Scientist: The target is the RNase H type-1 domain of the Pro-Pol polyprotein from simian foamy virus type 3.

Target sequence: SEFSMVFYTDGSAIKHPNVNKSHNAGMGIAQVQFKPEFTVINTWSIPLGDHTAQLAEVAAVEFACKKALKIDGPVLIVTDSFYVAESVNKELPYWQSNGFFNNKKKPLKHVSKWKSIADCIQLKPDIIIIHEKGHQPTASTFHTEGNNLADKLATQGSY

Starting nanobody, numbered sequentially along its chain: QVQLVESGGGLVQAGGSLRLSCAASGRDFGFLIIGWYRQAPGKQRELVAAISTNGRTLYGDFVKGRFTISRGNAKNTVYLQMNSLSVEDTAVYYCAAAYNQLSPRRFYFQDQIDYWGQGTQVTVSS

In silico complex, binder last:
Amino acid sequence: SEFSMVFYTDGSAIKHPNVNKSHNAGMGIAQVQFKPEFTVINTWSIPLGDHTAQLAEVAAVEFACKKALKIDGPVLIVTDSFYVAESVNKELPYWQSNGFFNNKKKPLKHVSKWKSIADCIQLKPDIIIIHEKGHQPTASTFHTEGNNLADKLATQGSY
Amino acid sequence: QVQLVESGGGLVQAGGSLRLSCAASGRDFGFLIIGWYRQAPGKQRELVAAISTNGRTLYGDFVKGRFTISRGNAKNTVYLQMNSLSVEDTAVYYCAAAYNQLSPRRFYFQDQIDYWGQGTQVTVSS
Repeated sequence: SEFSMVFYTDGSAIKHPNVNKSHNAGMGIAQVQFKPEFTVINTWSIPLGDHTAQLAEVAAVEFACKKALKIDGPVLIVTDSFYVAESVNKELPYWQSNGFFNNKKKPLKHVSKWKSIADCIQLKPDIIIIHEKGHQPTASTFHTEGNNLADKLATQGSY
Repeated sequence: QVQLVESGGGLVQAGGSLRLSCAASGRDFGFLIIGWYRQAPGKQRELVAAISTNGRTLYGDFVKGRFTISRGNAKNTVYLQMNSLSVEDTAVYYCAAAYNQLSPRRFYFQDQIDYWGQGTQVTVSS
């Protein structure tokens, strides 16, 4: 593969009964090399507190972007969040060009994290972020293994 | 929504040249990696070339310096100059686009392509 390192990312939020908070969020990140074989290099399971799953997903990609800055060569970041992948790939350039407001003059959600991700990509343009669907019943790929690990880590962090 | 319209395909003798064009409609041209995939009968689609808005390029291994991709921002058009064509280059050439303007490497992932053109036939006769 052309990538020095692959990061699998996921976010989770779990509603806890009997507490004042509506959700406990967490993020999971797995740093992997594929060659010569699938090898887990580092993992992170990080609690985020009372936040949405969507914020946790963005935070996980932001975390991976920051780690990627210290890695020589191209880095792949994989998310199973279509929202995050589309935001970074499709919307982020528009947001950068207009100061991070939408066309209807409303502030963007998660602005600080989008700015942080944008800064990372500007500093290291070979950070590539892709969307991979979750479980695929017909195939077992390295992306499936990585996504499952990140999901487990995110869920553990949200407890 | 982005529409991609290819032109410039046709019949050419081996050793000859063709120039393909891909015109992109919509506001998004400045934020798209645009490039080309091709598909010969009975084969899988394969990457030919891609160019980001900042001029970084990517070529498939089979190109070996014979093709050049370029970008005409004033006309919202991407060009593929194909030289030294051989019969093995006979295929339908599809313009393709993906968001991520700083690096064309996302183009390696066919399932990450956001928009496809209808394709244009290139036929190289011996």

Colleague: Every structure and effect on binding here comes from computation, not experiment.

Scientist: The first round combines Ser103→Phe, Tyr108→Asn and Gln112→Leu in the binder's CDR3. The old residues hydrogen-bond to target Asp126, Glu2 and the His131 backbone, respectively. In what direction, if any, would binding move?

Colleague: Sharply downward, by prediction. No reliable binding pose emerges, and the starting design remains the parent. Losing those hydrogen bonds may be responsible, but no replacement can be singled out.

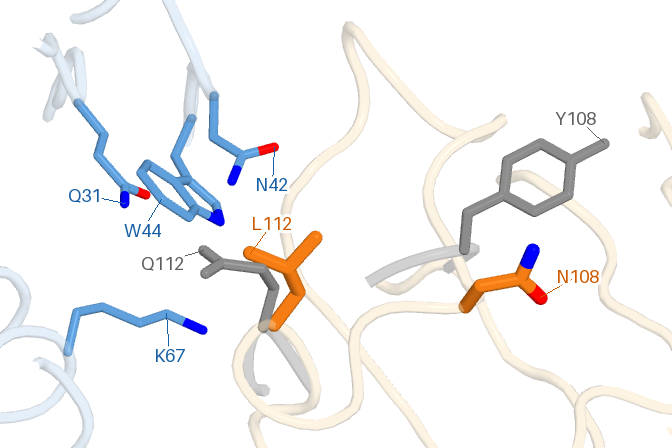
Gln112→Leu and Tyr108→Asn, with the old binder overlaid on the new pose, old side chains gray, new ones orange, and target Gln31, Asn42, Trp44 and Lys67 blue. Throughout, dashed lines are the polar contacts of just the one model drawn; only those that persist from model to model count as bonds in the text.

Scientist: Asn100 in CDR3 only grazes target Asn89. How would Asn100→Pro change engagement?

Colleague: It greatly weakens predicted engagement, leaving the pose uncertain. Proline restricts the backbone and removes its amide hydrogen, so it may distort the loop.

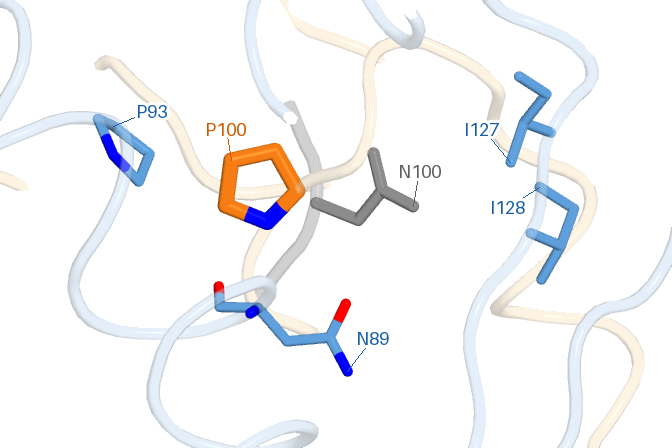
Asn100→Pro with target Asn89, Pro93, Ile127 and Ile128.

Scientist: Asp111 in CDR3 sits near target Glu132, another negative charge. Is Asp111→Asn likely to harm binding?

Colleague: No, it is predicted to be neutral, so the parent stays. Asn111 hydrogen-bonds to Glu132, and binder Gln101 to target Gln96. Binder Phe31 and Tyr99 lose contact with target Tyr94 and Asn89, respectively, perhaps cancelling the gain.

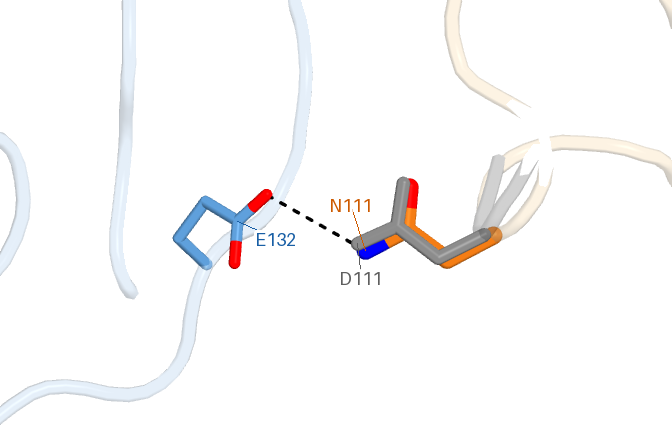
Asp111→Asn with target Glu132.

Scientist: Next come Phe31→Arg, Asn100→Arg and Gln112→Tyr. Phe31, in CDR1, rests against target Pro93 and Tyr94, Asn100 grazes target Asn89, and Gln112 contacts target Ile130 and His131. Which way, if any, would binding move?

Colleague: Downward in the prediction, so none is kept. Arg100 hydrogen-bonds to the target backbone at Asn89 and Ile127, and Tyr112 adds a bond to target Glu132. However, Arg31 lacks the Pro93 contact, and binder Tyr99 and Arg106 lose some packing. Those losses may outweigh the new bonds.

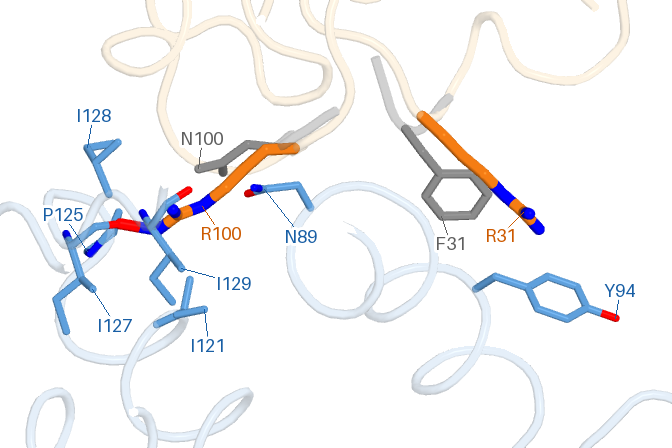
Asn100→Arg and Phe31→Arg with target Asn89, Tyr94, Ile121, Ile127 and Ile128.

Scientist: Arg105 in CDR3 forms salt bridges with target Glu2 and Asp126 and lies against Pro74 and Ile128. How would Arg105→Tyr, together with Asn100→Pro, change engagement?

Colleague: Modelled engagement is much weaker, with no dependable pose. The proline does that alone, so this says little about the tyrosine.

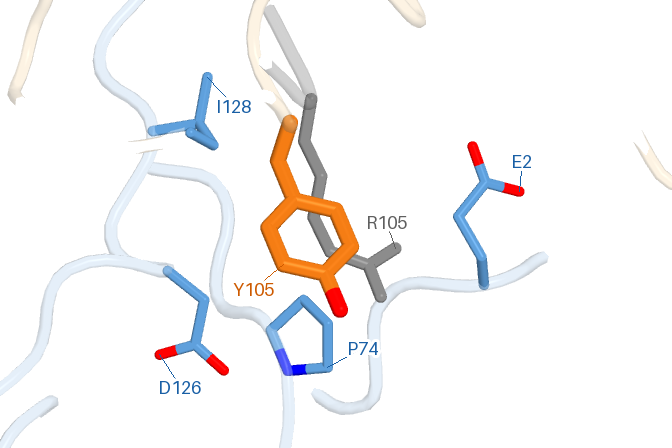
Arg105→Tyr with target Glu2, Pro74, Asp126 and Ile128.

Scientist: Consider Phe31→Thr, Asn100→Gly and Arg106→Leu. Phe31 covers target Pro93 and Tyr94, Asn100 grazes target Asn89, and Arg106, in CDR3, leans on target Asn89 and Ile128. Is harm likely?

Colleague: Yes, severe harm is predicted, and the binder cannot be placed reliably. Smaller side chains and a more flexible loop could both contribute.

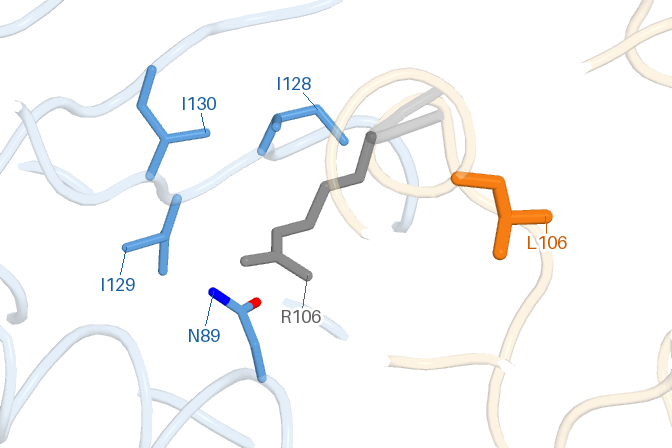
Arg106→Leu with target Asn89, Ile128, Ile129 and Ile130.

Scientist: Binder Tyr108 lies against target Glu2 and hydrogen-bonds to it. In what direction, if any, would Tyr108→Val move binding?

Colleague: Strongly upward, by prediction, and this becomes the parent. Val108 merely brushes target Ser1, while binder Arg105 gains packing against target Asp126. A smaller side chain might let the loop settle differently, but the contacts do not explain so large a gain.

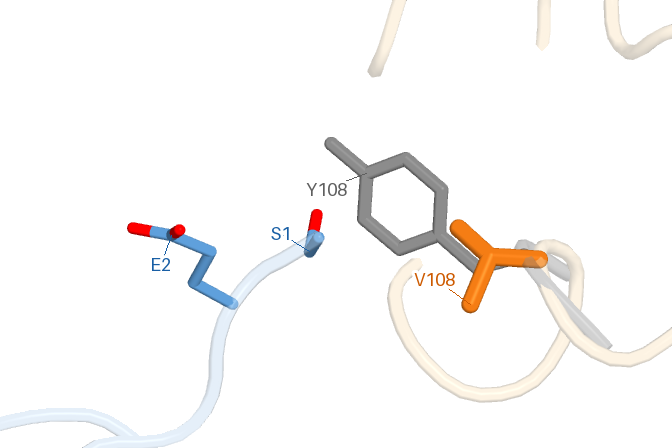
Tyr108→Val with target Ser1 and Glu2.

Scientist: Binder Arg105 now contacts target Pro74 and Ile128 and pairs with Asp126, while binder Asp111 has no steady partner. How would Arg105→Tyr with Asp111→Asn change engagement?

Colleague: The pair strengthens predicted engagement and is carried forward. Tyr105 spreads across target Glu2, Phe3, Pro74, Asp126 and Ile128, and Asn111 hydrogen-bonds to target Glu132. An aromatic ring plausibly suits that partly hydrophobic patch. Asn111 alone is neutral in the starting design, but its share here is unknown.

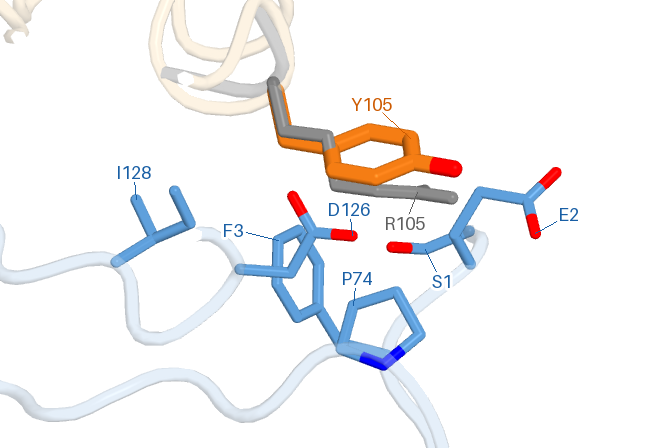
Arg105→Tyr with target Glu2, Phe3, Pro74, Asp126 and Ile128.

Scientist: Now take Phe31→Arg, Asn100→Pro and Leu102→Gly. Phe31 still meets target Pro93 and Tyr94, Asn100 skims target Asn89 and Ile128, and Leu102, in CDR3, rests on target Pro125. Are these likely to harm binding?

Colleague: Yes, predicted binding falls steeply, with no settled pose. The proline is the main suspect, given its effect alone.

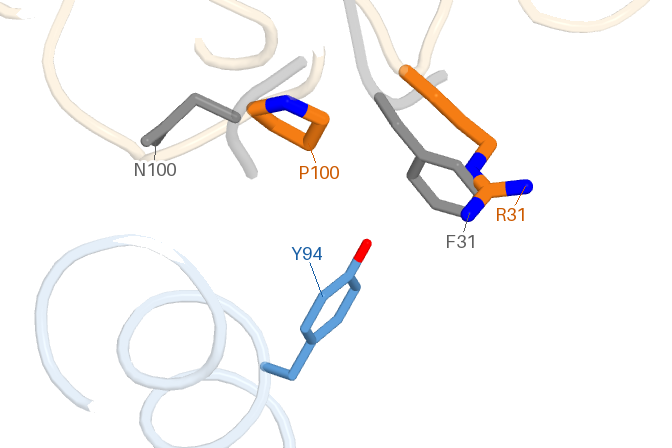
Phe31→Arg and Asn100→Pro with target Tyr94, the old binder overlaid on the new pose.

Scientist: What about Asn100→Val, Ser103→Lys and Gln112→Met? Asn100 has only those light contacts, Ser103 hydrogen-bonds to target Asp126, and Gln112 holds target Ile130 and the His131 backbone. Which way, if any, would binding go?

Colleague: Far downward in the prediction, and the pose is unresolved. As in the first round, both Ser103 and Gln112 are replaced, which suggests their hydrogen bonds matter without isolating either.

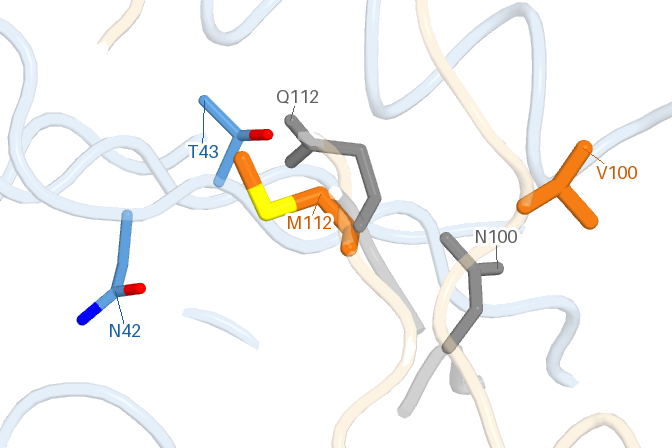
Gln112→Met and Asn100→Val with target Asn42 and Thr43, the old binder overlaid on the new pose.

Scientist: How would just Phe31→Arg and Asn100→Pro change engagement, replacing the ring on target Pro93 and Tyr94 and the amide near Asn89?

Colleague: They weaken computed engagement greatly, again without a trustworthy pose. Proline at binder position 100 probably masks whatever the arginine does.

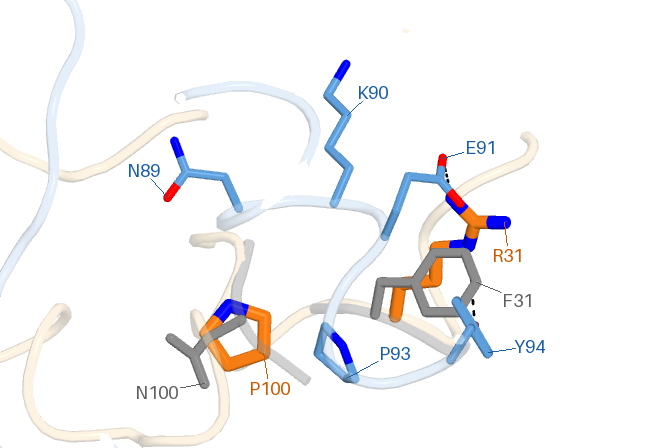
Phe31→Arg and Asn100→Pro with target Asn89, Lys90, Pro93 and Tyr94, the old binder overlaid on the new pose.

Scientist: Another round combines Phe31→Arg, Leu102→Gly and Val108→Tyr. Phe31 contacts target Pro93 and Tyr94, Leu102 meets target Pro125, and Val108 now brushes target Phe3. Is harm likely?

Colleague: No, a benefit is predicted, and all three enter the parent. Arg31 keeps the packing and adds hydrogen bonds to target Tyr94 and the Lys90 backbone. Gly102 hardly reaches Pro125, and Tyr108 has no steady contact. Arginine may suit this target helix because its stem can pack while its tip donates hydrogen bonds.

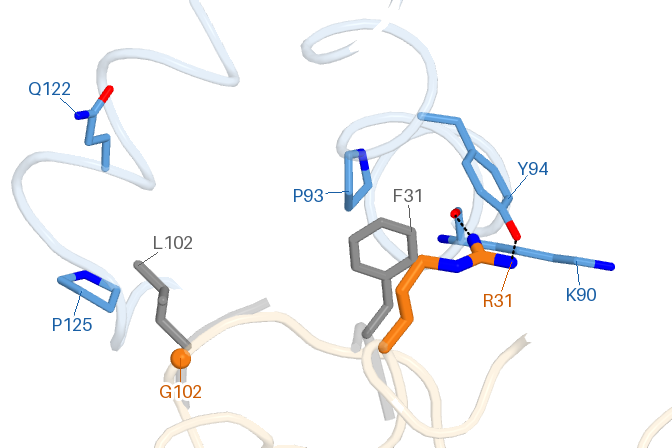
Phe31→Arg and Leu102→Gly with target Lys90, Pro93, Tyr94 and Pro125.

Scientist: With Arg31 bonded to that helix and Gly102 just reaching target Pro125, in what direction, if any, would Arg31→Phe and Gly102→Leu move binding?

Colleague: Downward, by prediction, so the parent stands. Leu102 regains its packing, but Phe31 cannot make arginine's hydrogen bonds, and binder Phe109 loses target Ile130. New contacts elsewhere apparently do not compensate. Since Tyr108 is unchanged, this supports Arg31 and Gly102 as a pair, without separating them.

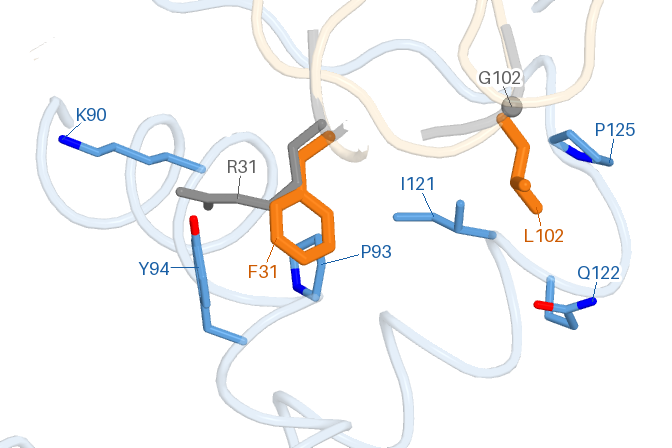
Arg31→Phe and Gly102→Leu with target Lys90, Pro93, Tyr94 and Pro125.

Scientist: Arg56 in CDR2 forms a salt bridge with target Asp126. In CDR3, Tyr99 lies against target Asn89 and Lys90, and Gln101 against target Pro93. How would Arg56→Asn, Tyr99→Leu and Gln101→Trp change engagement?

Colleague: Predicted engagement weakens drastically, and no convincing pose appears. The lost charge, the lost ring or tryptophan's bulk could each be responsible.

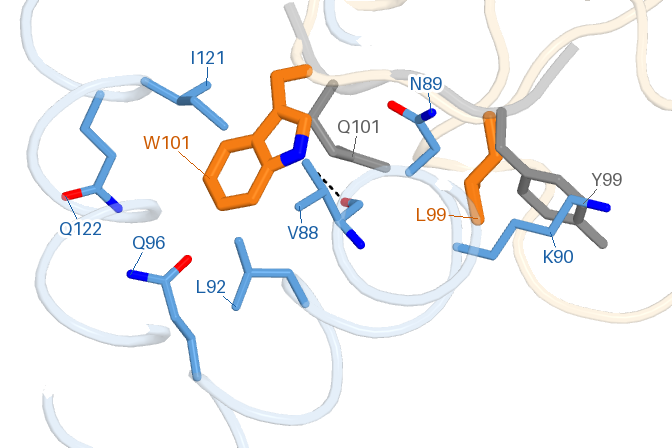
Gln101→Trp and Tyr99→Leu with target Asn89, Lys90, Gln96 and Ile121.

Scientist: Next are Ile33→Ser, Gln101→Glu and Tyr105→Arg. Ile33, in CDR1, has no steady target contact, Gln101 meets target Pro93, and Tyr105 covers target Pro74, Asp126 and Ile128. Are they likely to be harmful?

Colleague: Yes, very harmful to predicted binding. Arg105 forms a salt bridge with target Glu2, and Glu101 reaches target Ile121, but binder Asp28 and Arg31 both let go of target Tyr94. Ile33 might help support CDR1, although its effect is not isolated.

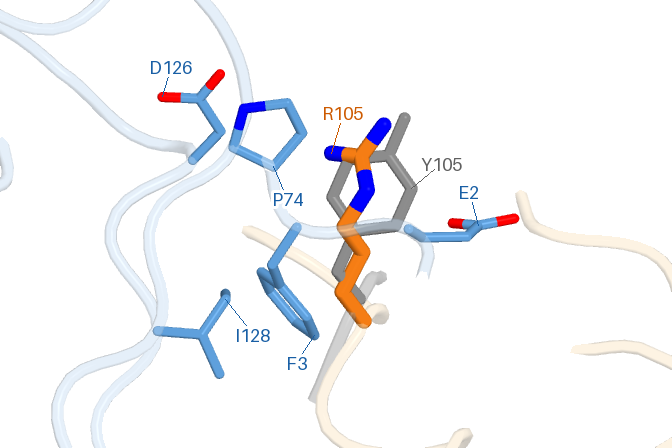
Tyr105→Arg with target Glu2, Phe3, Pro74, Asp126 and Ile128.

Scientist: Which way, if any, would Tyr99→Glu alone move binding, given that the ring rests on target Asn89 and Lys90?

Colleague: Steeply downward in the model, so the tyrosine stays. Glu99 only skims target Asn89 and Tyr94, and CDR1 again loses its hold on Tyr94. The ring probably provides packing that a carboxylate cannot, even with a target lysine nearby.

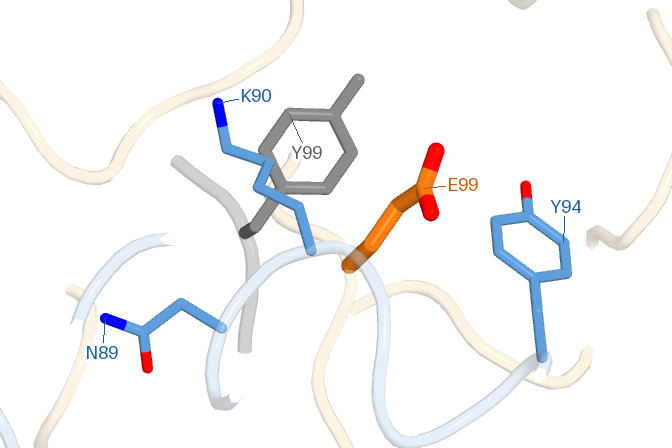
Tyr99→Glu with target Asn89, Lys90 and Tyr94.

Scientist: Binder Asn100 still grazes target Asn89 and Ile128, and binder Asn111 hydrogen-bonds to target Glu132. How would Asn100→Arg with Asn111→Ser change engagement?

Colleague: They strengthen predicted engagement slightly, and both are kept. Arg100 hydrogen-bonds to the target backbone at Pro125 and Ile127, while Ser111 preserves the Glu132 bond. CDR1 loses its hydrogen bonds to target Tyr94, and binder Tyr99 its contact with target Asn89, which may limit the gain. Arg100 also appears in the weaker fourth round, so any benefit may depend on the accompanying replacements.

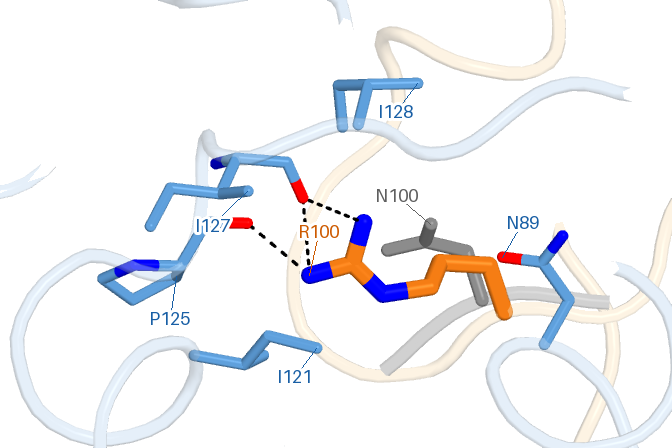
Asn100→Arg with target Asn89, Pro125, Ile127 and Ile128.

Scientist: Which design comes out best overall?

Colleague: That latest parent, which has a confidently modelled interface and far better predicted binding than the start. It carries Phe31→Arg, Asn100→Arg, Leu102→Gly, Arg105→Tyr and Asp111→Ser, with position 108 back to tyrosine.

Its sequence is: QVQLVESGGGLVQAGGSLRLSCAASGRDFGRLIIGWYRQAPGKQRELVAAISTNGRTLYGDFVKGRFTISRGNAKNTVYLQMNSLSVEDTAVYYCAAAYRQGSPYRFYFQSQIDYWGQGTQVTVSS

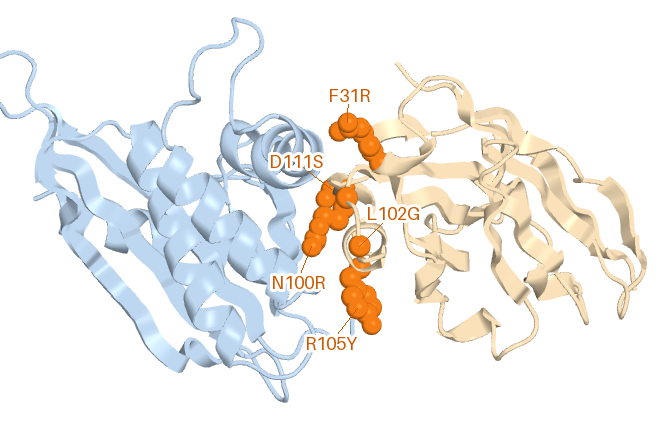
The final complex, with the target pale blue, the binder pale orange and side chains that differ from the start as orange spheres.

Scientist: So what does this target want from a binder?

Colleague: The predictions favor an interface carried by CDR3, with aromatic side chains for packing. Binder Tyr99 rests on target Lys90, Tyr105 on target Phe3, Pro74, Asp126 and Ile128, and Phe109 on target Phe3, Leu76 and Ile130. Binder Gln101 and Arg106 add packing against target Pro93, and Asn89 and Ile128, respectively.

Around these, they favor hydrogen-bond donors facing the target's acids and exposed backbone: binder Arg56 and Ser103 at target Asp126, a neutral serine or asparagine at binder position 111 facing target Glu132, and binder Arg100 and Gln112 along the target backbone. Several of these roles rest on modelled contacts or combined replacements alone. Binder Arg31 and Gly102 are favored as a pair, though Arg31 is not among the final design's main contacts, and the preference at position 108 seems to depend on context.

The clearest things to avoid in the binder are proline at 100 and glutamate at 99, each very damaging to predicted binding on its own. The predictions also disfavor the combinations that remove Ser103 and Gln112 together, or that give up Arg56 or Arg106.